# Design review: an antibody Fv against a Sphingomonadales HU protein

Target, an HU family DNA-binding protein from Sphingomonadales: MNKNDLISAVADASGLSKADATKAVEAVFDSVSAALAKGDEVRLVGFGTFSVAKRKASTGRNPRTGEPMSIKASAQPKFKAGKGLKDAVN

Starting Fv: VH: EVQLVQSGAEVKKPGSSVKVSCKASGGTSSLYSFSWVRQAPGQGLEWMGGINPKLGTINYAQKFQGRVTITADESTSTAYMELSSLRSEDTAVYYCARRDLPNPAKSKGSWGQGTLVTVSS VL: NFMLTQPHSVSESPGKTVTISCTRSSGSIQDHDVYWYQQRPGSAPTTVIYRDDKRPSGVPDRFSGSIDSSSNSASLTISGLKTEDEADYYCQSYEGGFRILVFGGGTKLTVL

Folding the sequences together gives this model.
Amino acid sequence: MNKNDLISAVADASGLSKADATKAVEAVFDSVSAALAKGDEVRLVGFGTFSVAKRKASTGRNPRTGEPMSIKASAQPKFKAGKGLKDAVN
Amino acid sequence: EVQLVQSGAEVKKPGSSVKVSCKASGGTSSLYSFSWVRQAPGQGLEWMGGINPKLGTINYAQKFQGRVTITADESTSTAYMELSSLRSEDTAVYYCARRDLPNPAKSKGSWGQGTLVTVSS
Amino acid sequence: NFMLTQPHSVSESPGKTVTISCTRSSGSIQDHDVYWYQQRPGSAPTTVIYRDDKRPSGVPDRFSGSIDSSSNSASLTISGLKTEDEADYYCQSYEGGFRILVFGGGTKLTVL
């Protein structure tokens, strides 16, 4: 299922036109992305939580040479499924 | 796969009402809709209306507005269609069809067996 | 308010290809999803195409659907025709967003 399939499913379920469903679906993803970019979580009761995990800059080893190397700081988007979503797939 | 079993055939007099049931089993989606479609003898398919129980939306074809009532009971996975003020031209096979979302036709079998309603005096 | 017009009947020989058209009289065919249903005599309909061009599980890949925006029509194409494909075929689309379903008049396919 790709994004266009999801848009069709939303239109079908809600009765919205495909154009309005497209705007709604895109706005949901954009809102989640914007919230995470600010460091906020998106907690959706019954579904799950989107969050950002931060990795500090560190030192590791090059697995090919064994020599020390720098590991860059990063921010990683994460999703943790809630009970409702876990129950839906079991 | 979803299995739809409809209530049995009915013979009705003009001016009366009929209520047909459609029980679903085997459906796994929490988001679905039922449609009611009829077919008069030798004729094509005619949509009457539909219901999405989770979202609480109900829509009727204009032709049947005011005569048809569609309801659903999620606890029993059963949809109902009631048609009032019956006329002889309402003689038809009445089908229910279920669409499990987001993939409304993941398998080809999502229609009930049909319920013959005969309106005669 | 709008109609989906199909040919009343089509026929073709086993092993050949047939295309059944479904023309929308007003509004754009591409703004709504198109479904195709097969109905054999004495049986309930079954879905053979959903959302324009997608096949349900159990439908052979010789069934395909397409949209032609220039003619404002949808098409069901059945290749490698088999005698078991002899049936009535209905297209279905929407009006008022996705609120109201509308069926085409149906096409009787004969395989001779």
């Amino acid at each position: 299922m790709n994004k266009n399939d999801l848009i069709s499913a939303v239109a079908d379920a809600s009765g919205l036109s495909k154009a309005d469903a497209t705007k709604a679906v895109e706005a949901v993803f954009d809102s989640v992305s914007a919230a995470l970019a600010k460091g906020d979580e998106v907690r959706l009761v019954g579904f799950g939580t989107f969050s950002v995990a931060k990795r500090k800059a560190s030192t590791g080893r090059n697995p090919r040479t064994g020599e020390p190397m720098s590991i860059k700081a990063s921010a990683q988007p994460k999703f943790k499924a809630g009970k409702g979503l876990k129950d839906a797939v079991n | 796969e979803v299995q739809l079993v409809q209530s049995g055939a009915e013979v009705k007099k003009p001016g009366s009402s009929v209520k047909v049931s459609c029980k679903a089993s085997g459906g796994t989606s929490s988001l679905y809709s039922f449609s009611w479609v009829r077919q008069a003898p030798g004729q094509g398919l005619e949509w009457m209306g539909g219901i999405n129980p989770k979202l609480g939306t109900i829509n009727y074809a204009q032709k049947f507005q005011g005569r048809v009532t569609i309801t659903a009971d999620e606890s029993t996975s059963t949809a109902y269609m009631e048609l009032s003020s019956l006329r002889s031209e309402d003689t038809a096979v009445y089908y229910c069809a279920r669409r499990d979302l987001p993939n409304p036709a993941k398998s080809k079998g999502s229609w009930g067996q049909g319920t013959l309603v005969t309106v005669s005096s | 308010n709008f109609m989906l017009t199909q040919p009343h009947s089509v026929s073709e020989s086993p092993g050949k290809t047939v295309t059944i058209s479904c023309t929308r009289s007003s509004g754009s065919i591409q703004d709504h999803d198109v479904y195709w249903y097969q109905q054999r005599p004495g049986s309930a309909p079954t879905t053979v195409i959903y959302r324009d061009d997608k096949r349900p599980s159990g439908v052979p890949d010789r069934f395909s659907g397409s949209i032609d925006s220039s003619s404002n029509s949808a098409s069901l194409t059945i290749s490698g025709l088999k005698t078991e494909d002899e049936a009535d075929y209905y297209c279905q689309s929407y009006e008022g967003g996705f609120r109201i379903l509308v069926f085409g008049g149906g096409t009787k396919l004969t395989v001779l």

The site lies near the target's N-terminus. It includes Met1, a helical stretch carrying Asp5, Ser8, Ala9, Ala11, Asp12, Ala13 and Ser14, the loop from Gly15 to Ser17, and Lys18 and Ala19 in the next helix. Binder residues are marked heavy or light, and numbering is sequential along each chain, not by an antibody convention.

In the starting design, the heavy chain gathers around target Ala13 and reaches Asp12 and Met1. The light chain runs from target Asp5 to Lys18, forming salt bridges with both. None of these binders has been made or tested, so all structures and binding effects are computed predictions. Each design is built on and compared with the best one so far, the incumbent.

## Heavy CDR3 at the target's N-terminus

The heavy Pro102Thr variant shows essentially unchanged predicted binding. Threonine rests against target Met1 as proline does, which suggests that this contact does not need the proline ring. Light Arg51 loses its contact with target Ala9 and light Lys54 its salt bridge to target Asp5, at no evident net cost. The starting design remains the incumbent.

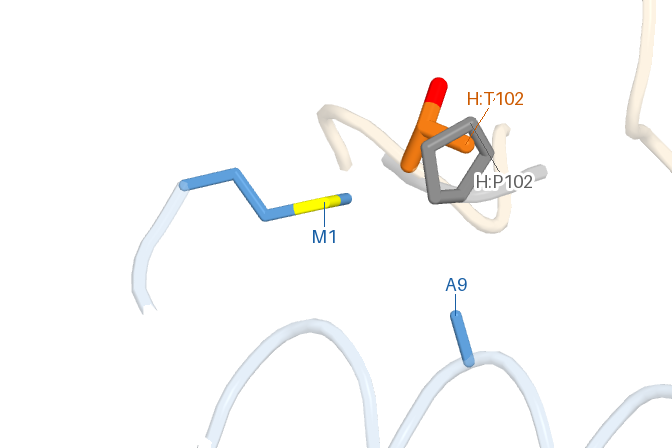
Heavy Pro102Thr beside target Met1 and Ala9, with the old side chain in gray, the new one in orange and target residues in blue. These views use one predicted model apiece and draw its polar contacts as dashes; the text counts only contacts that most of the models share.

## Light CDR3 and the loop at target Gly15

Under light Arg99His, predicted binding is worse. Arginine lies against target Gly15, whereas the histidine design yields no reliable pose. Histidine is shorter and usually uncharged, but there are no trustworthy contacts to show whether either difference matters. The edit is dropped.

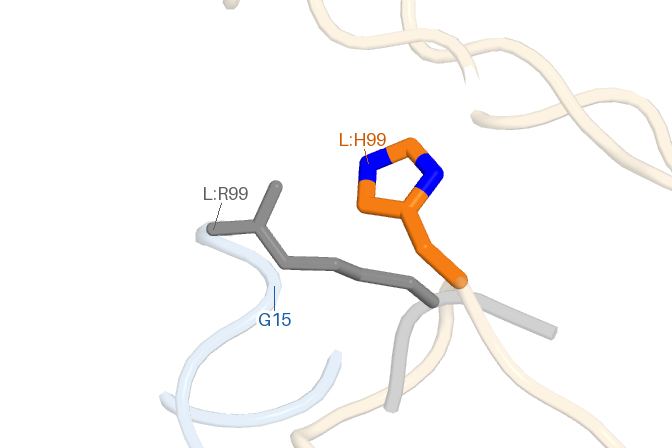
Light Arg99His, shown with target Gly15.

Introduce light Phe98Ser and what you get is an improvement in predicted binding. Phenylalanine covers target Ala11, Asp12, Gly15 and Lys18 and makes a backbone hydrogen bond to Gly15, while serine only grazes Gly15.

The gains appear elsewhere. Light Asp31 forms a backbone-to-backbone hydrogen bond with target Lys18, light His32 settles against target Ser17, and light Asp52 makes a salt bridge to target Lys18. Heavy Leu31 and heavy Asn52 let go of target Ala13, and the bridge from light Lys54 to target Asp5 is lost. Removing the ring plausibly lets the Fv reseat toward target Lys18. This design becomes the incumbent.

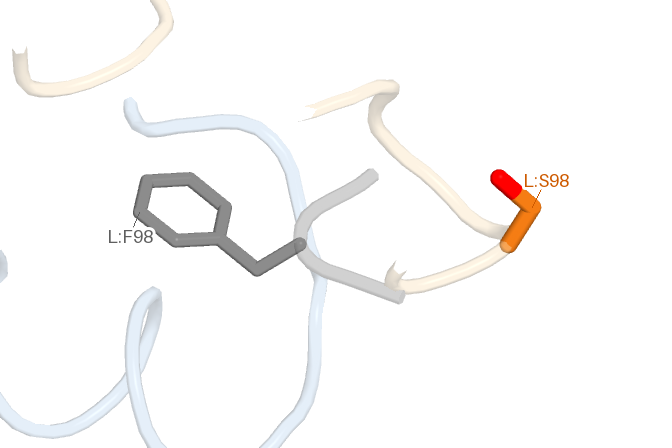
Light Phe98Ser, with the old binder laid onto the new pose and no target residue near enough to draw.

Expected effect on affinity of light Gln30Thr + light Arg99Asn: detrimental. Little changes locally, since light position 30 still skims target Lys18 and light position 99 still meets target Gly15. However, light Tyr94 loses its hold on target Leu16, heavy Arg99 loses its salt bridge to target Asp12, and light Asp33 comes close to that like charge.

A restored bridge from light Lys54 to target Asp5 and a backbone bond from light Ser98 to target Gly15 apparently do not compensate. Neither edit can be blamed alone, and neither is kept.

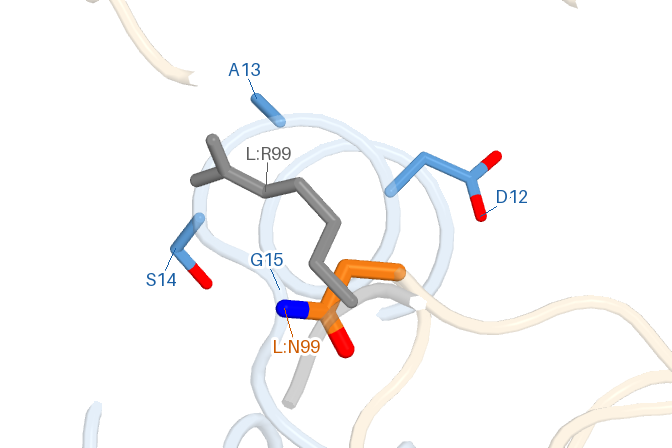
Light Arg99Asn beside target Asp12, Ala13, Ser14 and Gly15.

Under light Ser98Ala, the interface is predicted to become weaker. Both residues only brush target Gly15, so the contacts do not explain the difference. Small size alone seems insufficient, and the hydroxyl may help the loop's shape or solvation. Serine stays.

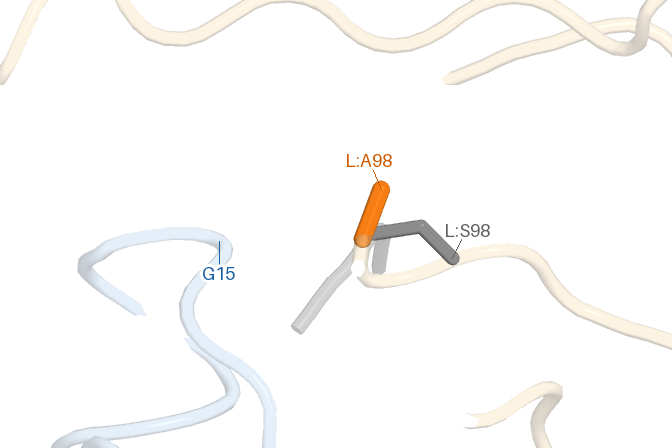
Light Ser98Ala near target Gly15, with the old binder laid onto the new pose.

The light Tyr94Arg variant shows improved binding in the prediction. Tyrosine lies against target Gly15 and Leu16 and hydrogen-bonds to the Leu16 backbone. Arginine keeps the Gly15 contact and bonds to the backbones of target Ala11, Gly15 and Leu16. Carbonyls are often exposed where a helix ends, and a positive group rich in hydrogen-bond donors probably suits them.

Light Ser98 also takes over a backbone bond to target Gly15 from light Gly97. The gain comes despite heavy Arg99 losing its bridge to target Asp12, light Asp33 approaching that acid, and heavy Pro102 easing off target Met1. This is the new incumbent, carrying light Ser98 and light Arg94.

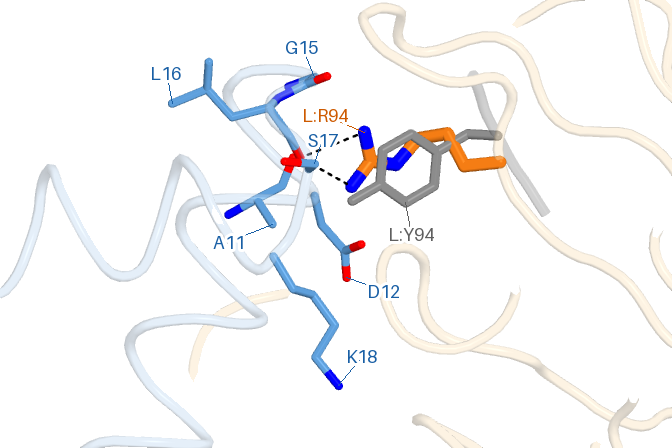
Light Tyr94Arg among target Ala11, Asp12, Gly15, Leu16, Ser17 and Lys18.

## The helix face from target Ser8 to Ser14

Under heavy Leu101Val + light Arg51Ser, modelled binding is far worse. Heavy Leu101 covers target Asp12 and Ala13, but the shorter valine makes only glancing contact with target Met1 and Ala9. Light Arg51 lies along target Ser8 and, in this incumbent, forms a salt bridge with Asp12, whereas serine hardly reaches Ser8.

Heavy Arg99 regains its bridge to target Asp12 and light Asp33 moves clear of that charge, while light Ser98 loses its backbone bond. Shortening both side chains probably leaves the helix poorly covered, though their shares cannot be separated here. The incumbent stands.

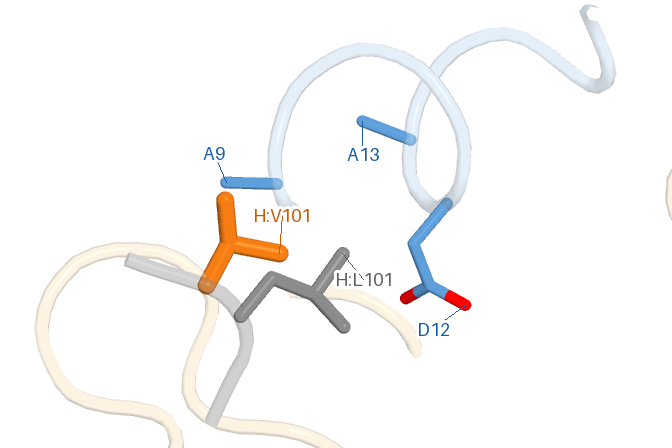
Heavy Leu101Val facing target Ala9, Asp12 and Ala13.

Introduce light Arg99Gln and there is no real shift in predicted binding. Arginine now contacts target Ser14 and hydrogen-bonds to the backbones of Ala13 and Ser14. Glutamine keeps only the Ala13 bond, which suggests that neither the charge nor the Ser14 contact is essential in this setting. The incumbent keeps arginine.

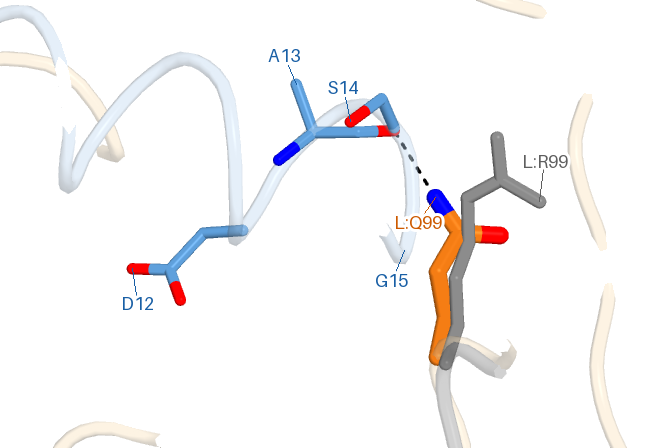
Light Arg99Gln alongside target Asp12 through Gly15.

Predicted effect on affinity of light Arg51Thr: strongly detrimental. Threonine scarcely meets target Ser8 and cannot form the salt bridge to Asp12. Heavy Arg99 pairs with that acid instead, heavy Pro102 returns to target Met1, and the like-charge approach of light Asp33 disappears, yet the loss is still large. This single edit points to the reach or charge of light Arg51 as important.

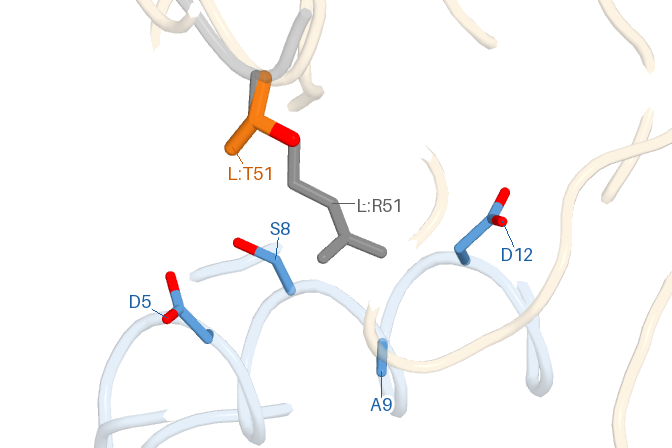
Light Arg51Thr opposite target Asp5, Ser8, Ala9 and Asp12.

Under heavy Leu101Trp + light Arg51Asn, the interface is expected to become weaker. Tryptophan keeps leucine's contacts with target Asp12 and Ala13, extends to Ala9 and donates a hydrogen bond to Asp12. Asparagine retains only a faint contact with target Ser8, and the surrounding contacts shift as they do with light Thr51.

The loss is smaller than in the preceding designs that replace light Arg51. Tryptophan may compensate in part, or asparagine may be better tolerated, but neither is examined alone. Both edits are dropped.

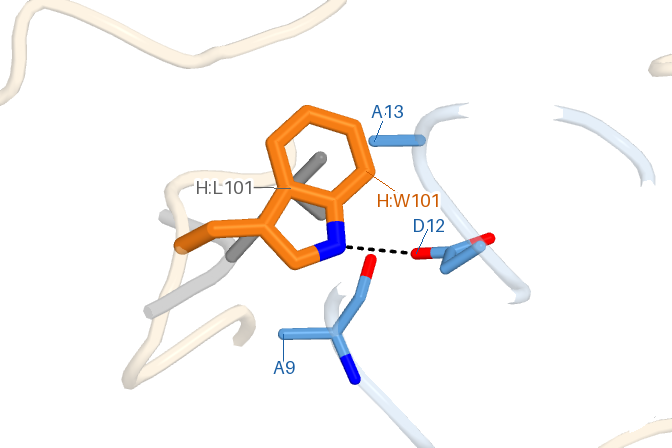
Heavy Leu101Trp with target Ala9, Asp12 and Ala13.

## Heavy CDR2 beside target Ala13

The heavy Leu55Tyr variant shows greatly reduced predicted binding. Tyrosine sits against target Ala13 just as leucine does, but other contacts move. Target Asp12 loses heavy Leu101 and its bridge to light Arg51, pairing instead with heavy Arg99 and light Arg94, and light Ser98 loses its backbone bond to target Gly15. The larger ring may displace the helix within this arrangement of loops. Leucine stays.

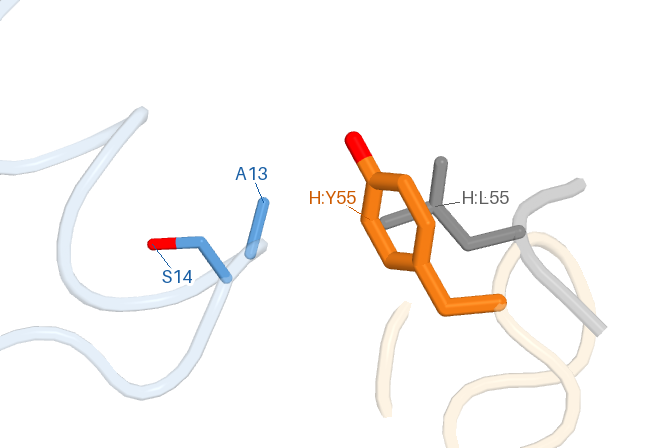
Heavy Leu55Tyr next to target Ala13 and Ser14.

Under heavy Leu55Tyr + heavy Pro102Gly, computed binding is about the same as the incumbent's. Here tyrosine only skims target Ala13. Glycine grazes target Met1, where proline grazes both Met1 and Ala9. Since tyrosine alone is so costly, glycine appears to offset it, perhaps by letting heavy CDR3 flex. The pair brings no net gain and is not carried forward.

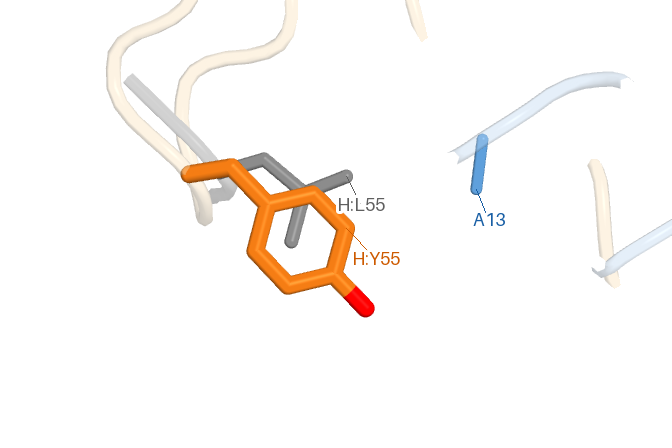
Heavy Leu55Tyr, shown with target Ala13.

## Light CDR1 and CDR2 opposite target Asp12 and Lys18

Introduce light Tyr35Thr and the result is a decline in predicted binding. Tyrosine makes only marginal contact with target Asp12, and threonine has no stable target contact. Light Arg51 meanwhile switches its salt bridge from target Asp12 to Asp5. The ring may therefore serve mainly to position neighboring side chains, and it is retained.

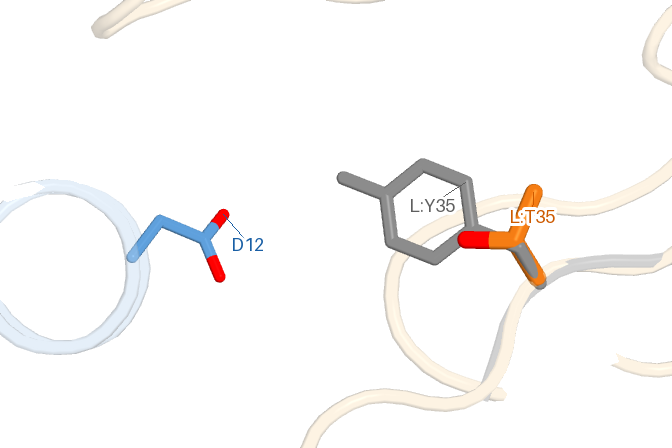
Light Tyr35Thr near target Asp12.

Expected effect on affinity of light Asp52Arg: strongly detrimental. Aspartate forms a salt bridge with target Lys18, and the arginine design cannot be placed with confidence. Repulsion between positive charges is the likely reason, although no dependable structure confirms it. Aspartate stays.

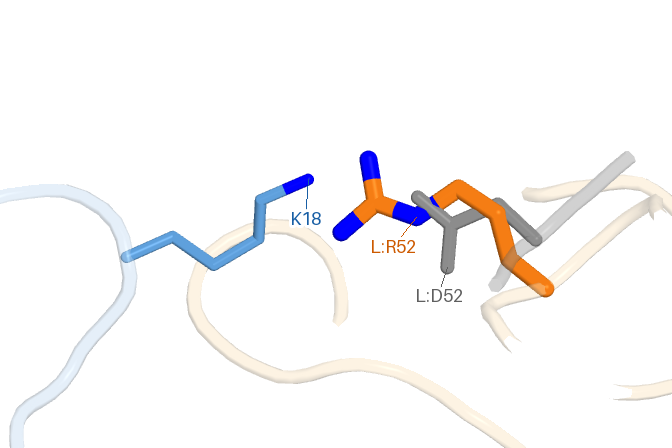
Light Asp52Arg, shown with target Lys18.

Under light Tyr35Leu, the interface is predicted to become much weaker. Leucine loses even tyrosine's faint contact with target Asp12. Light Arg51 again gives up its bridge to that residue and leans toward target Asp5, and light Asp33 loses its hydrogen bond to target Ser8. Renewed contacts from heavy Arg99 to target Asp12 and heavy Pro102 to target Met1 do not make up for this.

Neither a small polar nor an aliphatic residue replaces the tyrosine, which supports a structural role for it. The incumbent is unchanged.

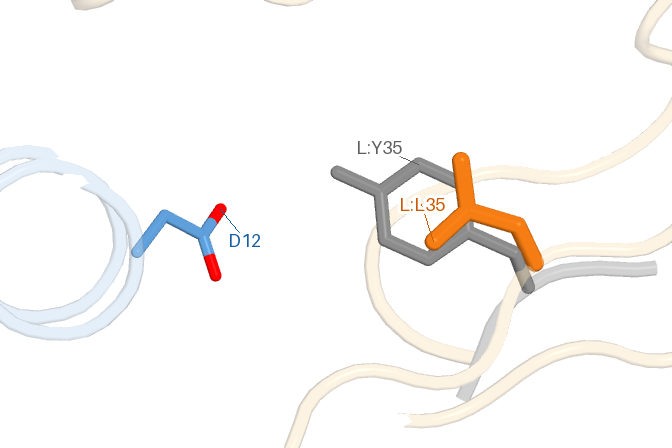
Light Tyr35Leu near target Asp12.

The light Arg51Leu variant shows sharply reduced predicted binding. Arginine's contacts with target Ser8 and Asp12 give way to a pose too uncertain to interpret. Taken with the threonine result, this suggests that hydrophobic bulk is no better a substitute for a long, positive side chain. The edit is dropped.

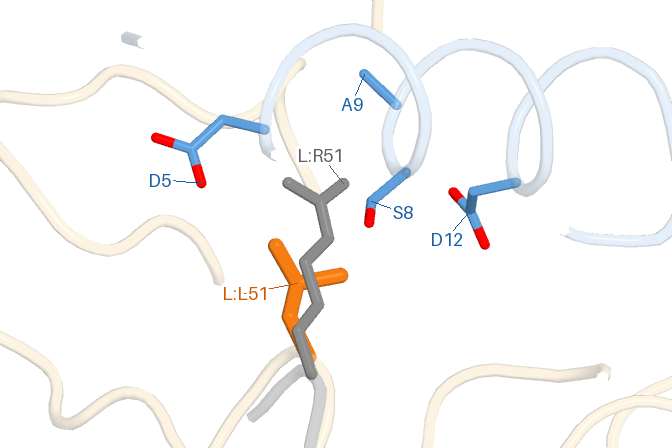
Light Arg51Leu with target Asp5, Ser8, Ala9 and Asp12.

## The rim at target Met1 and Ala13

Under heavy Pro102Val + light Arg99Tyr, predicted binding is largely unaffected. Valine meets target Met1 more fully than proline does. Tyrosine preserves arginine's hydrogen bonds to the backbones of target Ala13 and Ser14 and spreads across Ala13, Ser14 and Gly15. The added contact brings no clear benefit, although opposing effects of the edits cannot be excluded. The incumbent stands.

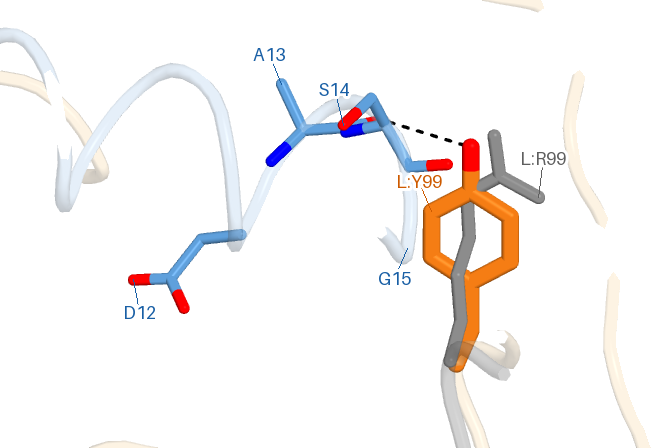
Light Arg99Tyr beside target Asp12, Ala13, Ser14 and Gly15.

Introduce heavy Asn52Leu + heavy Pro102Thr and what you get is better predicted binding. Heavy Asn52 has no lasting target contact in the incumbent, whereas leucine rests on target Ala13, a natural nonpolar partner. Threonine firms up the contact with target Met1.

Target Asp12 exchanges its bridge to light Arg51 for one to heavy Arg99, and light Asp33 no longer crowds it. Light Arg99 trades a hydrogen bond to the backbone of target Ser14 for one to that of Asp12. Heavy Pro102Thr alone is neutral on the starting design, which hints at a role for leucine, but the background differs and the gain belongs to the pair. Both edits are kept.

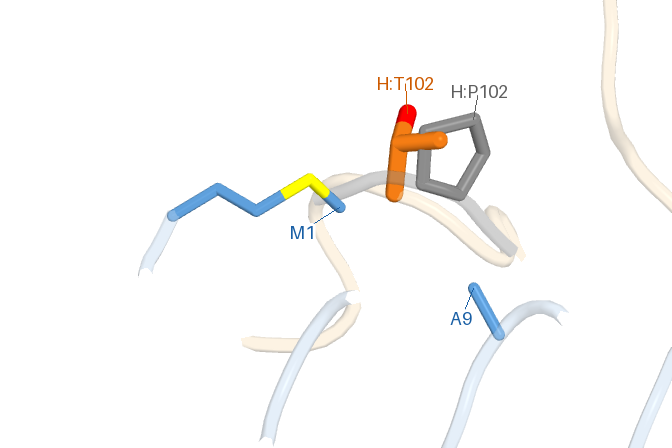
Heavy Pro102Thr with target Met1 and Ala9.

## The whole interface

The best design overall combines heavy Asn52Leu + heavy Pro102Thr + light Tyr94Arg + light Phe98Ser. Its predicted binding is far better than that of the start, and its modelled interface is moderately confident.

Its sequence: VH: EVQLVQSGAEVKKPGSSVKVSCKASGGTSSLYSFSWVRQAPGQGLEWMGGILPKLGTINYAQKFQGRVTITADESTSTAYMELSSLRSEDTAVYYCARRDLTNPAKSKGSWGQGTLVTVSS VL: NFMLTQPHSVSESPGKTVTISCTRSSGSIQDHDVYWYQQRPGSAPTTVIYRDDKRPSGVPDRFSGSIDSSSNSASLTISGLKTEDEADYYCQSREGGSRILVFGGGTKLTVL

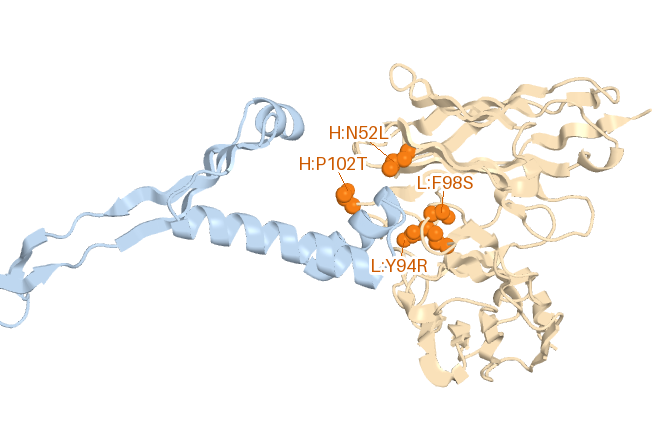
The whole final complex, with the target in pale blue, the binder in pale orange and side chains that differ from the start as orange spheres.

At the end of the target helix, the predictions favor hydrogen-bond donors: arginine at light 94 for the backbones of target Ala11, Gly15 and Leu16, with serine preferred to phenylalanine or alanine at light 98. Opposite target Lys18 they favor acids, supplied by light Asp52 and light Asp33. Along target Ser8 they favor arginine at light 51, apparently supported by tyrosine at light 35.

Target Asp12 pairs with heavy Arg99 and light Arg99 in the best design, but its salt bridges are a poor guide by themselves. The heavy Arg99 bridge also appears in designs with much weaker predicted binding, and the best design does without the light Arg51 bridge.

Around target Ala13, the favored design has leucines at heavy 52 and 101 and retains the one at heavy 55. Heavy 102, by target Met1, appears tolerant. Light 99 accepts glutamine, and tyrosine in a paired edit, though designs with histidine or asparagine there fare worse on earlier backgrounds. The predictions argue against shortening light Arg51, reversing the charge of light Asp52, removing the ring of light Tyr35, or placing tyrosine at heavy 55 while heavy 102 is proline.